Antibody Fv variants against a phage gp6-like head-tail connector protein

The starting design is an antibody Fv modelled against a gp6-like phage head-tail connector protein from Bacillales. It sits across the target's N-terminal helix, the loop that follows it, and a helix from the middle of the chain.

Target sequence: MSSLENVKLILDLFNCNETEEQLINLYLSRAANFVKNYCQIIDIPENLTSVIEDIAVIKYQLRGVEGIKSEGKGSLSESYIDSLPLDIIQQLDAHKDDRMVDIV

Starting design: VH: QITLKESGPTLVKPTQTLTLTCTFSGFSFSTGPVRISWIRQPPGKALEWLASISSNDRKRNNPSLKSRLTVTKDTSKNQVVLTMTNMDPVDTATYYCARSGLLARRPSSFDIWGQGTLVTVSS VL: DIQMTQSPSSLSTSVGDRVTITCRASQDIYKYLAWYQQKPGKAPKLLIYAADRLESGVASRFSGSGSGTDFTFTISSLQPEDVATYFCQQRATGSWTFGQGTKLEIK

The predicted pose of the binder on its target:
């Protein structure tokens, strides 16, 4: 099941139109970029797919026009983090720690 | 501690409308992405999902029951209300409310259930 | 609707035995399957979610496996307190459906 279909399923968006799908894909793309930057990775490993989907779900549920207008101003990851649950951040941190162990 | 409790009448007559209230504590719709669902179990039979309402205001009704079901929420009271019209003796069941998360890391499974309330529909 | 078919419908075995229950979906449900335990007069209790993930506070003798259409629930060593009805539930579509249940008894 694709991340788009999975997010639609999670949000009960079974009759979602093309505009809503494009919006969900935007949130998925933003979440993927955030995870890449935060974890310092180029490619998303399979075990982070559900984390990206959850970030997109959370951000989709909190969406507002004013919240989007500051997106391109740098500090994106700081502003982006403020609304994320601690357990998501801890999971991303654990992924970074696993990579550190592998390097040693 | 997270709890859910069903309340409402235990006996209704055929054709009457059933109204059940699920009152929950230990979480709210404002503290995270959650869903409250109504599920029933006729005596000795399988569970049947009835309706759901989520923190993003999405509502779902079991299509086999068509427009008989209405689900609403009152966020300030931590309550979800089920209304089911035109009750029939075949609707006799234990009615549960249950919680599920709206997160892919924990796909929607009913992790916390109320104790249930038996509703008998008879003349 | 996705039909969920459990096997067996009932099972009687001894304390300490390995118990296996299967659930088949009428179409691909990926790993969106949960297992519940229900004792008489009680609400269901979630044991396994996402086909193979143990719910917090659930004993490690319970496990699940499978993906797609074929799923298995296992009790590695049956205990007296495990007498109950067990059933699966799918959430791969907008309509959630439950298996008919497996009644587990001790000989």
């Amino acid at each position: 099941m694709s991340s788009l279909e999975n997010v639609k399923l999670i949000l009960d968006l079974f009759n979602c139109n093309e505009t809503e799908e494009q919006l969900i894909n935007l949130y998925l793309s933003r979440a993927a970029n955030f995870v890449k930057n935060y974890c310092q990775i180029i490619d998303i490993p399979e075990n982070l797919t559900s984390v990206i989907e959850d970030i997109a779900v959370i951000k989709y549920q909190l969406r507002g026009v004013e919240g989007i207008k500051s997106e391109g101003k740098g500090s994106l990851s700081e502003s982006y983090i403020d609304s994320l649950p601690l357990d998501i951040i801890q999971q991303l941190d654990a992924h970074k720690d696993d990579r550190m162990v592998d390097i040693v | 501690q997270i709890t859910l409790k069903e309340s409402g009448p235990t006996l209704v007559k055929p054709t009457q409308t059933l109204t059940l209230t699920c009152t929950f504590s230990g979480f709210s719709f404002s503290t995270g992405p959650v869903r409250i669902s109504w599920i029933r179990q006729p005596p000795g039979k399988a569970l049947e999902w009835l309706a759901s309402i989520s923190s993003n205001d999405r509502k779902r009704n079991n299509p086999s029951l068509k427009s008989r079901l209405t689900v609403t929420k009152d966020t300030s009271k931590n309550q979800v209300v089920l209304t089911m019209t035109n009750m029939d003796p075949v609707d006799t069941a234990t009615y549960y409310c249950a919680r599920s998360g709206l997160l892919a890391r924990r796909p929607s499974s009913f992790d916390i259930w109320g104790q249930g309330t038996l509703v008998t529909v008879s003349s | 609707d996705i039909q969920m078919t459990q096997s067996p419908s009932s099972l009687s075995t001894s304390v300490g035995d390995r118990v296996t229950i299967t659930c088949r979906a009428s179409q691909d449900i990926y790993k969106y399957l949960a297992w519940y335990q229900q004792k008489p007069g009680k609400a269901p209790k979630l044991l396994i979610y996402a086909a193979d993930r143990l719910e917090s506070g659930v004993a490690s003798r319970f496990s699940g496996s499978g993906s797609g259409t074929d799923f298995t629930f296992t009790i590695s060593s049956l205990q007296p307190e495990d007498v109950a009805t067990y059933f699966c539930q799918q959430r791969a579509t907008g309509s959630w459906t439950f298996g008919q249940g497996t009644k587990l008894e001790i000989k």

All structures and binding outcomes here come from computation, not from measurement. HC and LC mark the antibody's heavy and light chains, and each chain is numbered sequentially.

Target D12 is a focus of the interface, forming salt bridges with HC R35 and LC R91. These arginines also hydrogen bond to the target backbone at I10 and L9, respectively, as HC N56 does at L11. In CDR-H2, HC R58 lies against target D12 and L13 and pairs with E20, while HC R60 covers target D12 and F14. CDR-H3 spans the helices, with HC L102 on target I10 and HC L103, A104 and R105 gathered around target D54. LC Y30 and Y32 rest on target M1. This design is the first incumbent, and each variant is built on the current incumbent and compared with it.

Variant 1 is HC L102W/R105T with LC G94L, and the predicted effect is negative. It enlarges the side chains beside target I10, L9 and F14, and removes the arginine that pairs with target D54 and D87. No reliable pose emerges, so crowding and lost charge cannot be told apart as causes.

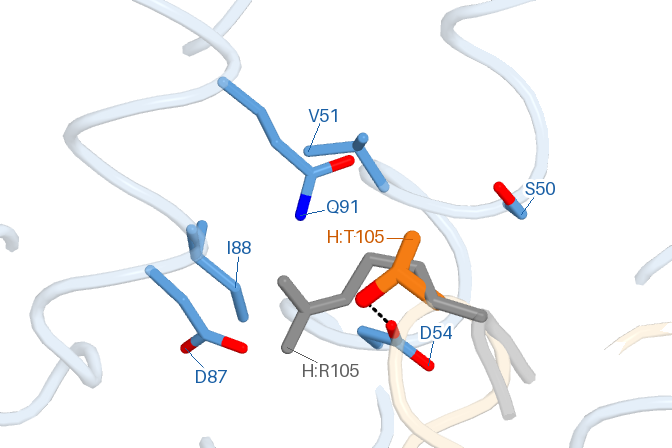
HC R105T near target D54, D87 and Q91, with the old side chain in gray, the new one in orange and target residues in blue. Throughout, dashed lines are the polar contacts of just the one model drawn; the text follows the consensus of the predictions, so the two can differ.

Variant 2, LC A92Y, is expected to hurt. The alanine only grazes target M1 and L9. The tyrosine's position is uncertain, but this edge of CDR-L3 may lack room for an aromatic ring.

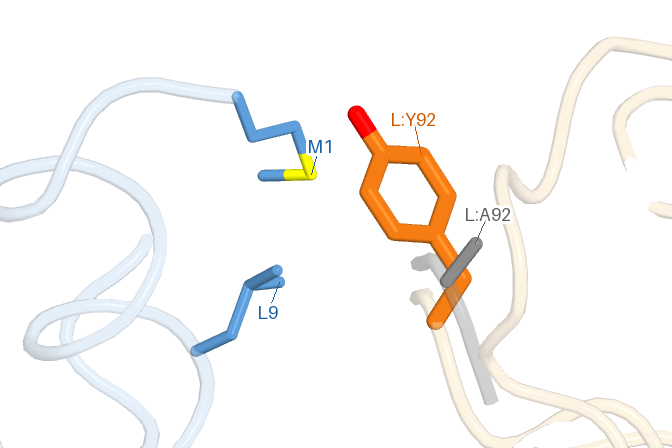
LC A92Y with target M1 and L9.

Variant 3 combines HC R35P/R105H with LC T93V and is computed to be strongly unfavorable. Both arginines form salt bridges in the incumbent, whereas the threonine just brushes target L9 and F14. The new complex is unresolved. Giving up charge pairing at target D12 and D54 together is a plausible cause, and proline may also distort the backbone.

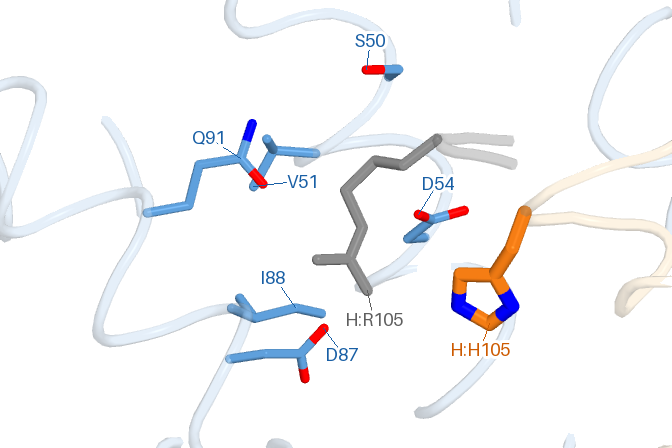
HC R105H laid onto the incumbent's pose, near target S50, D54 and D87.

For variant 4, HC L102I, the predicted effect is negative. Leucine makes a hydrophobic contact with target I10, and isoleucine yields no dependable placement. Since the two are alike in size and polarity, branching next to the backbone may be the problem.

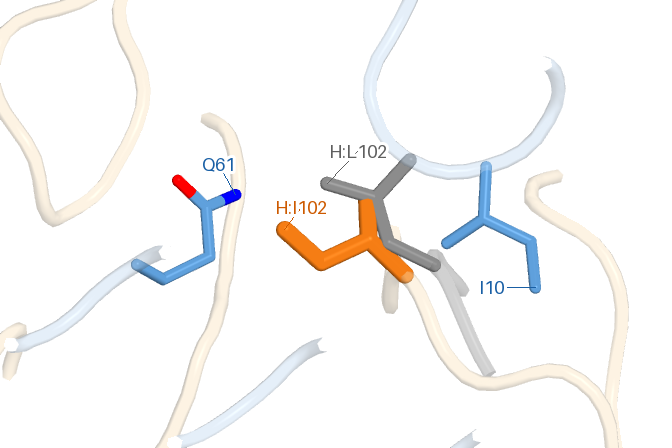
HC L102I with target I10 and Q61.

Variant 5, HC R60S/A104S with LC A92F, is computed to be unfavorable. It shortens the side chain over target D12 and F14, adds a hydroxyl beside target S50, and again puts a ring at LC 92. That ring echoes variant 2, but the geometry is uncertain and no one substitution can be blamed.

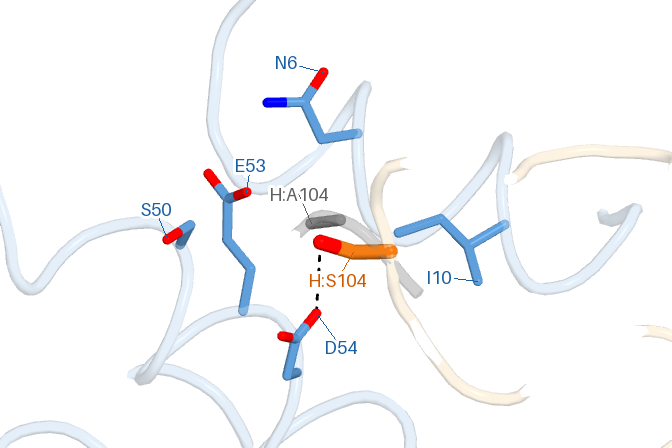
HC A104S near target S50, E53 and D54.

Variant 6 joins HC S55N to LC Y30W/Y32V and is expected to hurt. In the incumbent, the serine scarcely reaches target Q61, both tyrosines meet target M1, and LC Y32 hydrogen bonds to target N6. A valine side chain cannot make that bond, which may contribute, though there is no trustworthy pose to confirm it.

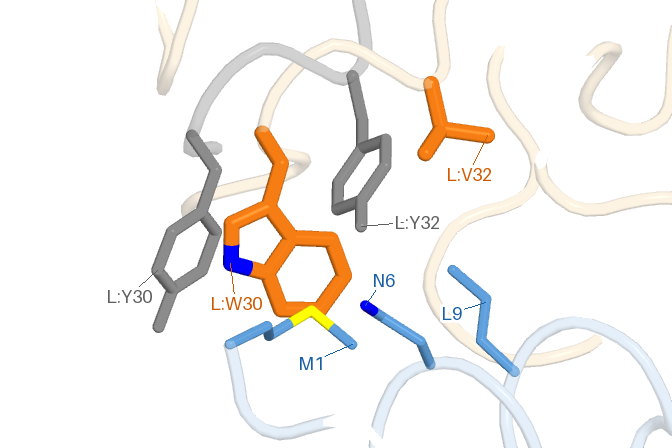
LC Y30W/Y32V with target M1, N6 and L9.

Variant 7, HC R35K/S54N/L103H, has a negative predicted effect. Lysine keeps the charge near target D12 but may be less able than arginine to hold the backbone of target I10 at the same time. The other substitutions alter a faint contact with target D12 and the packing against target D54. Where the new side chains settle is unclear.

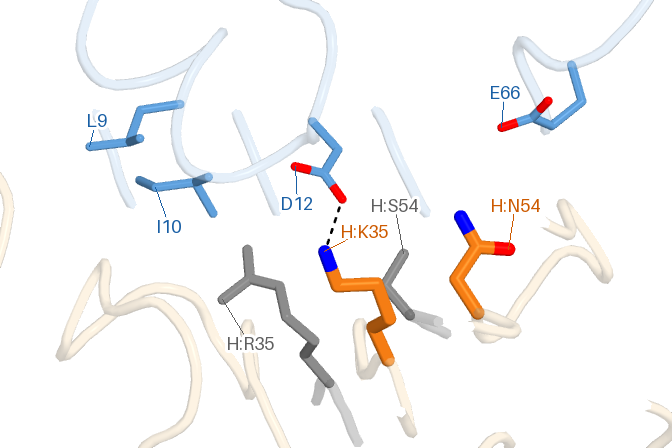
HC R35K/S54N near target L9, I10 and D12.

Variant 8 is HC S54K, which is computed to be unfavorable. The serine sits at the fringe of target D12, but lysine produces no credible pose with a new salt bridge. Arginines already surround that aspartate, so another long cation may bring only crowding and repulsion.

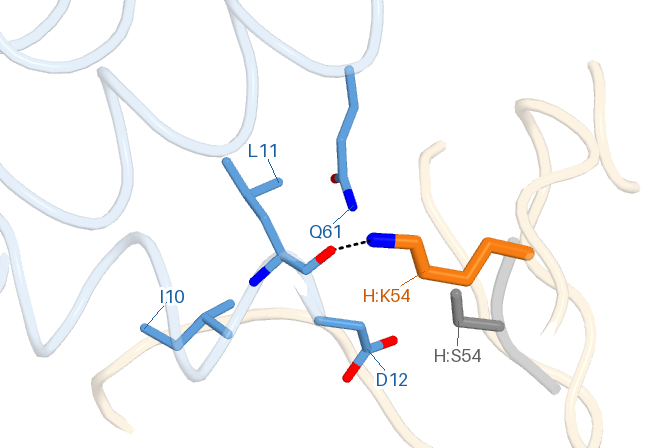
HC S54K with target I10, L11, D12 and Q61.

Variant 9, HC R105S, is expected to hurt. The arginine lies along target S50, V51, D54 and I88, pairs with D54 and D87, and hydrogen bonds to Q91. The variant cannot be placed reliably, and serine is probably too short to span this patch.

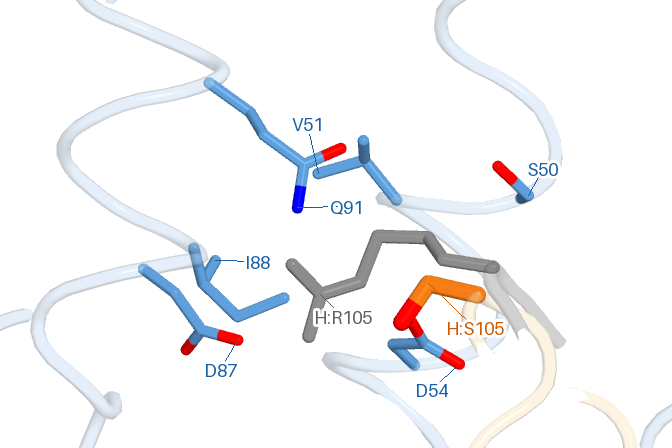
HC R105S among target S50, V51, D54, D87, I88 and Q91.

With HC A104I, variant 10, the predicted effect is negative. Alanine nestles against target S50 while its backbone hydrogen bonds to target D54. The new contacts are undetermined, but a bulky branched residue could push that backbone away from the helix.

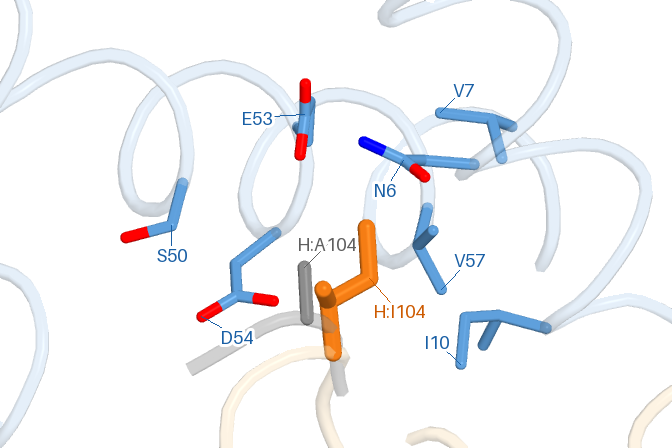
HC A104I near target I10, S50, E53 and D54.

Variant 11, HC S55T with LC T93V/G94Y, is computed to be unfavorable. All three original residues are peripheral, the serine near target Q61 and the LC pair near target L9 and F14. These slight contacts do not explain the result, and the variant has no settled pose.

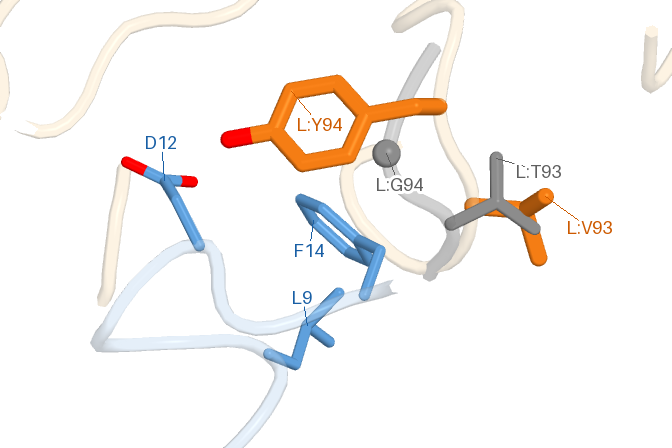
LC T93V/G94Y laid onto the incumbent's pose, with target L9, D12 and F14.

Variant 12 carries HC R105H alone and is expected to hurt. Its placement is uncertain, but a shorter, mostly neutral ring seems a poor stand-in for arginine's flexible reach toward target D54, D87 and Q91. The penalty is smaller than in variant 3, suggesting that HC R35P, LC T93V or both add harm there.

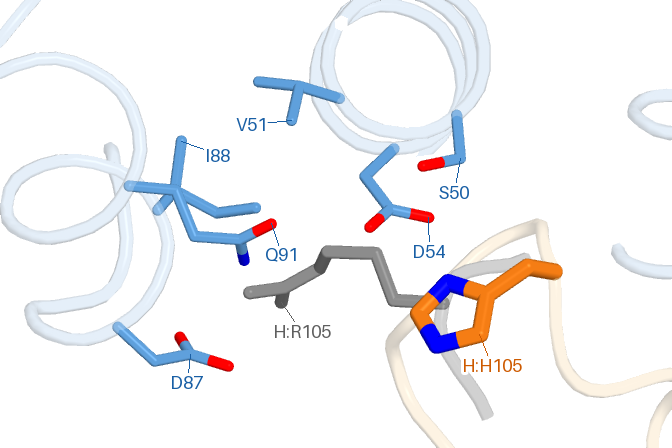
HC R105H near target D54, D87, I88 and Q91.

Variant 13 is HC R60V/R105Q/P107N, and the predicted effect is strongly positive. HC V60 keeps the contacts with target D12 and F14. HC Q105 gives up both salt bridges and the contact with target I88, yet still lies against S50 and V51, keeps the backbone hydrogen bond to D54, and hydrogen bonds through its side chain to D54 and Q91. HC 107 has no steady target contact before or after, while HC P33 now meets target Q61.

Glutamine may offer the polar reach that serine, threonine and histidine do not. Valine may ease the crowding of positive charge near target D12, and removing proline may let CDR-H3 relax. None of these is tested alone, so the gain belongs to the set. All three substitutions carry forward in the new incumbent.

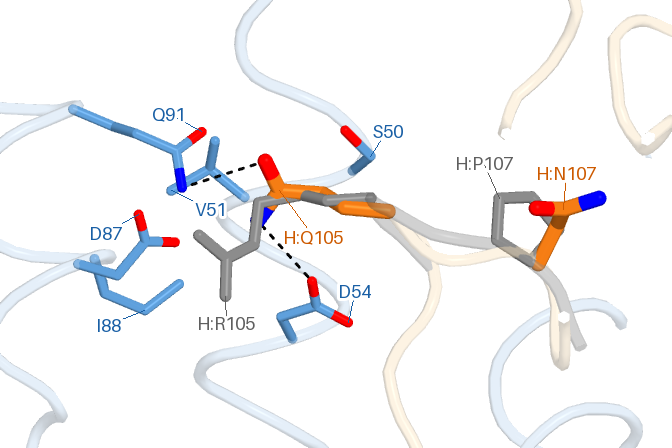
HC R105Q/P107N with target S50, V51, D54 and Q91.

Variant 14, HC R58L/A104R with LC Y32H, is expected to hurt greatly. It removes the charge that pairs with target E20, puts a long side chain where the backbone approaches target D54, and replaces the tyrosine that contacts target M1 and N6. No clear pose results. Crowding at HC 104 would agree with variant 10, though any of the three may contribute.

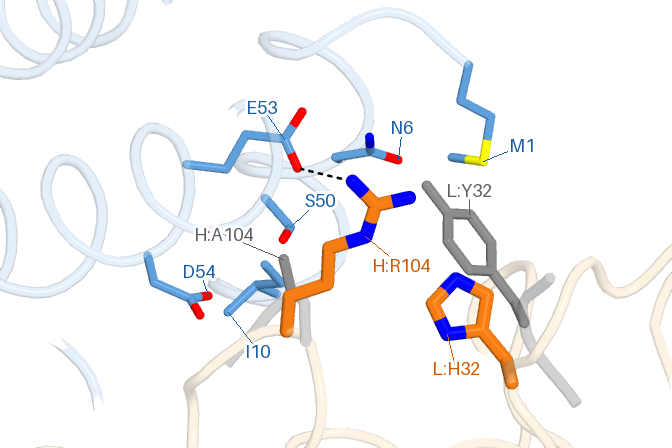
HC A104R and LC Y32H near target M1, N6, S50 and D54.

Variant 15, HC A104Q/Q105M with LC R91V, has a large negative predicted effect. HC 104 grows again, and methionine lacks the amide that bonds to target D54 and Q91. Valine can reproduce neither the LC R91 salt bridge to target D12 nor its hydrogen bond to the backbone of target L9. With the complex poorly defined, these remain possible causes.

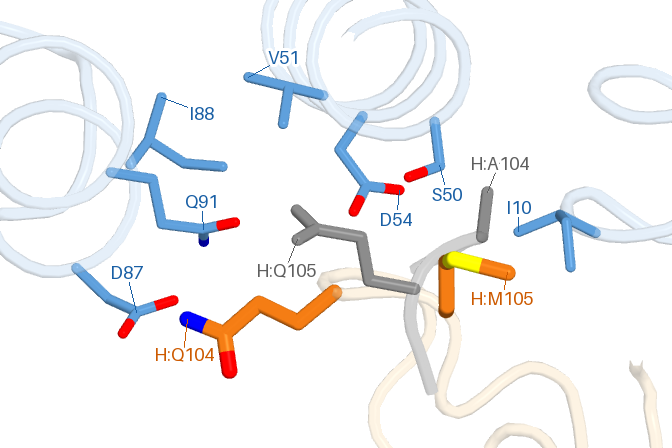
HC A104Q/Q105M laid onto the incumbent's pose, near target I10, S50, D54 and Q91.

Variant 16, HC L103T, is computed to be favorable. Leucine presses against target D54 and I58, whereas threonine only skims I10 and D54. Elsewhere, HC N107 gains contact with target I10, and LC Y32 with target L9. In exchange, HC P33 leaves target Q61, HC V60 leaves target F14, and HC R58 loses its salt bridge to target E20. The smaller residue may let the Fv settle toward the N-terminal helix, since its own contacts do not explain the gain. This variant becomes the incumbent.

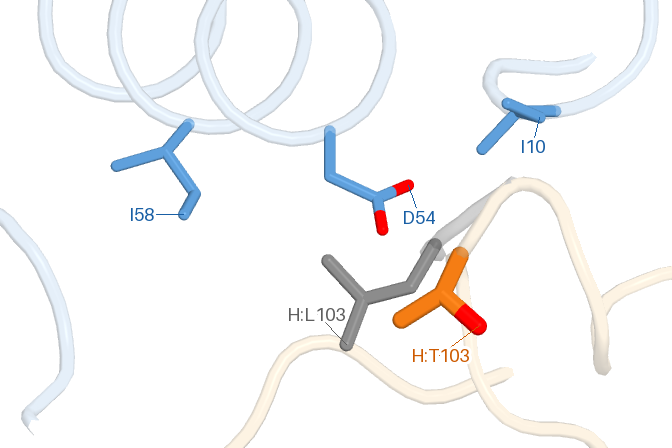
HC L103T with target I10, D54 and I58.

The best design overall is variant 16, which carries HC R60V/L103T/R105Q/P107N and an unchanged LC. It is predicted to be far more favorable than the start, and its interface is modelled with confidence.

Final design: VH: QITLKESGPTLVKPTQTLTLTCTFSGFSFSTGPVRISWIRQPPGKALEWLASISSNDRKVNNPSLKSRLTVTKDTSKNQVVLTMTNMDPVDTATYYCARSGLTAQRNSSFDIWGQGTLVTVSS VL: DIQMTQSPSSLSTSVGDRVTITCRASQDIYKYLAWYQQKPGKAPKLLIYAADRLESGVASRFSGSGSGTDFTFTISSLQPEDVATYFCQQRATGSWTFGQGTKLEIK

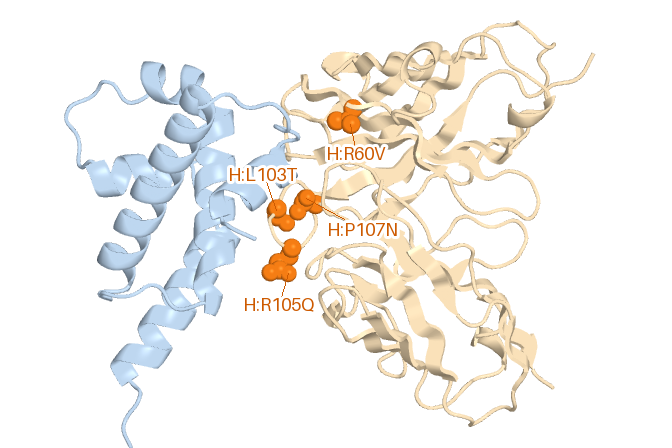
The whole final complex, with the target in pale blue, the Fv in pale orange and the HC R60V/L103T/R105Q/P107N side chains as orange spheres.

The predictions favor a binder that grips the target from L9 to L13. Arginines at HC 35 and LC 91 pair with target D12 and, together with HC N56, hydrogen bond to the neighbouring backbone, while HC R58 and V60 add packing. Tyrosines at LC 30 and 32 cover target M1, with the latter also reaching N6 and L9. On the other helix, a small alanine at HC 104 fits against target S50 and presents its backbone to D54.

They also favor leucine over isoleucine at HC 102 and threonine over leucine at HC 103. Glutamine at HC 105 is supported only in company with HC V60 and N107, and it is not among the final design's main contacts. The substitutions to avoid are serine or histidine at HC 105, bulk at HC 104, an aromatic ring at LC 92 and lysine at HC 54. Replacing HC R35, LC Y32 or LC R91 is also expected to hurt, although that evidence comes only from combined substitutions.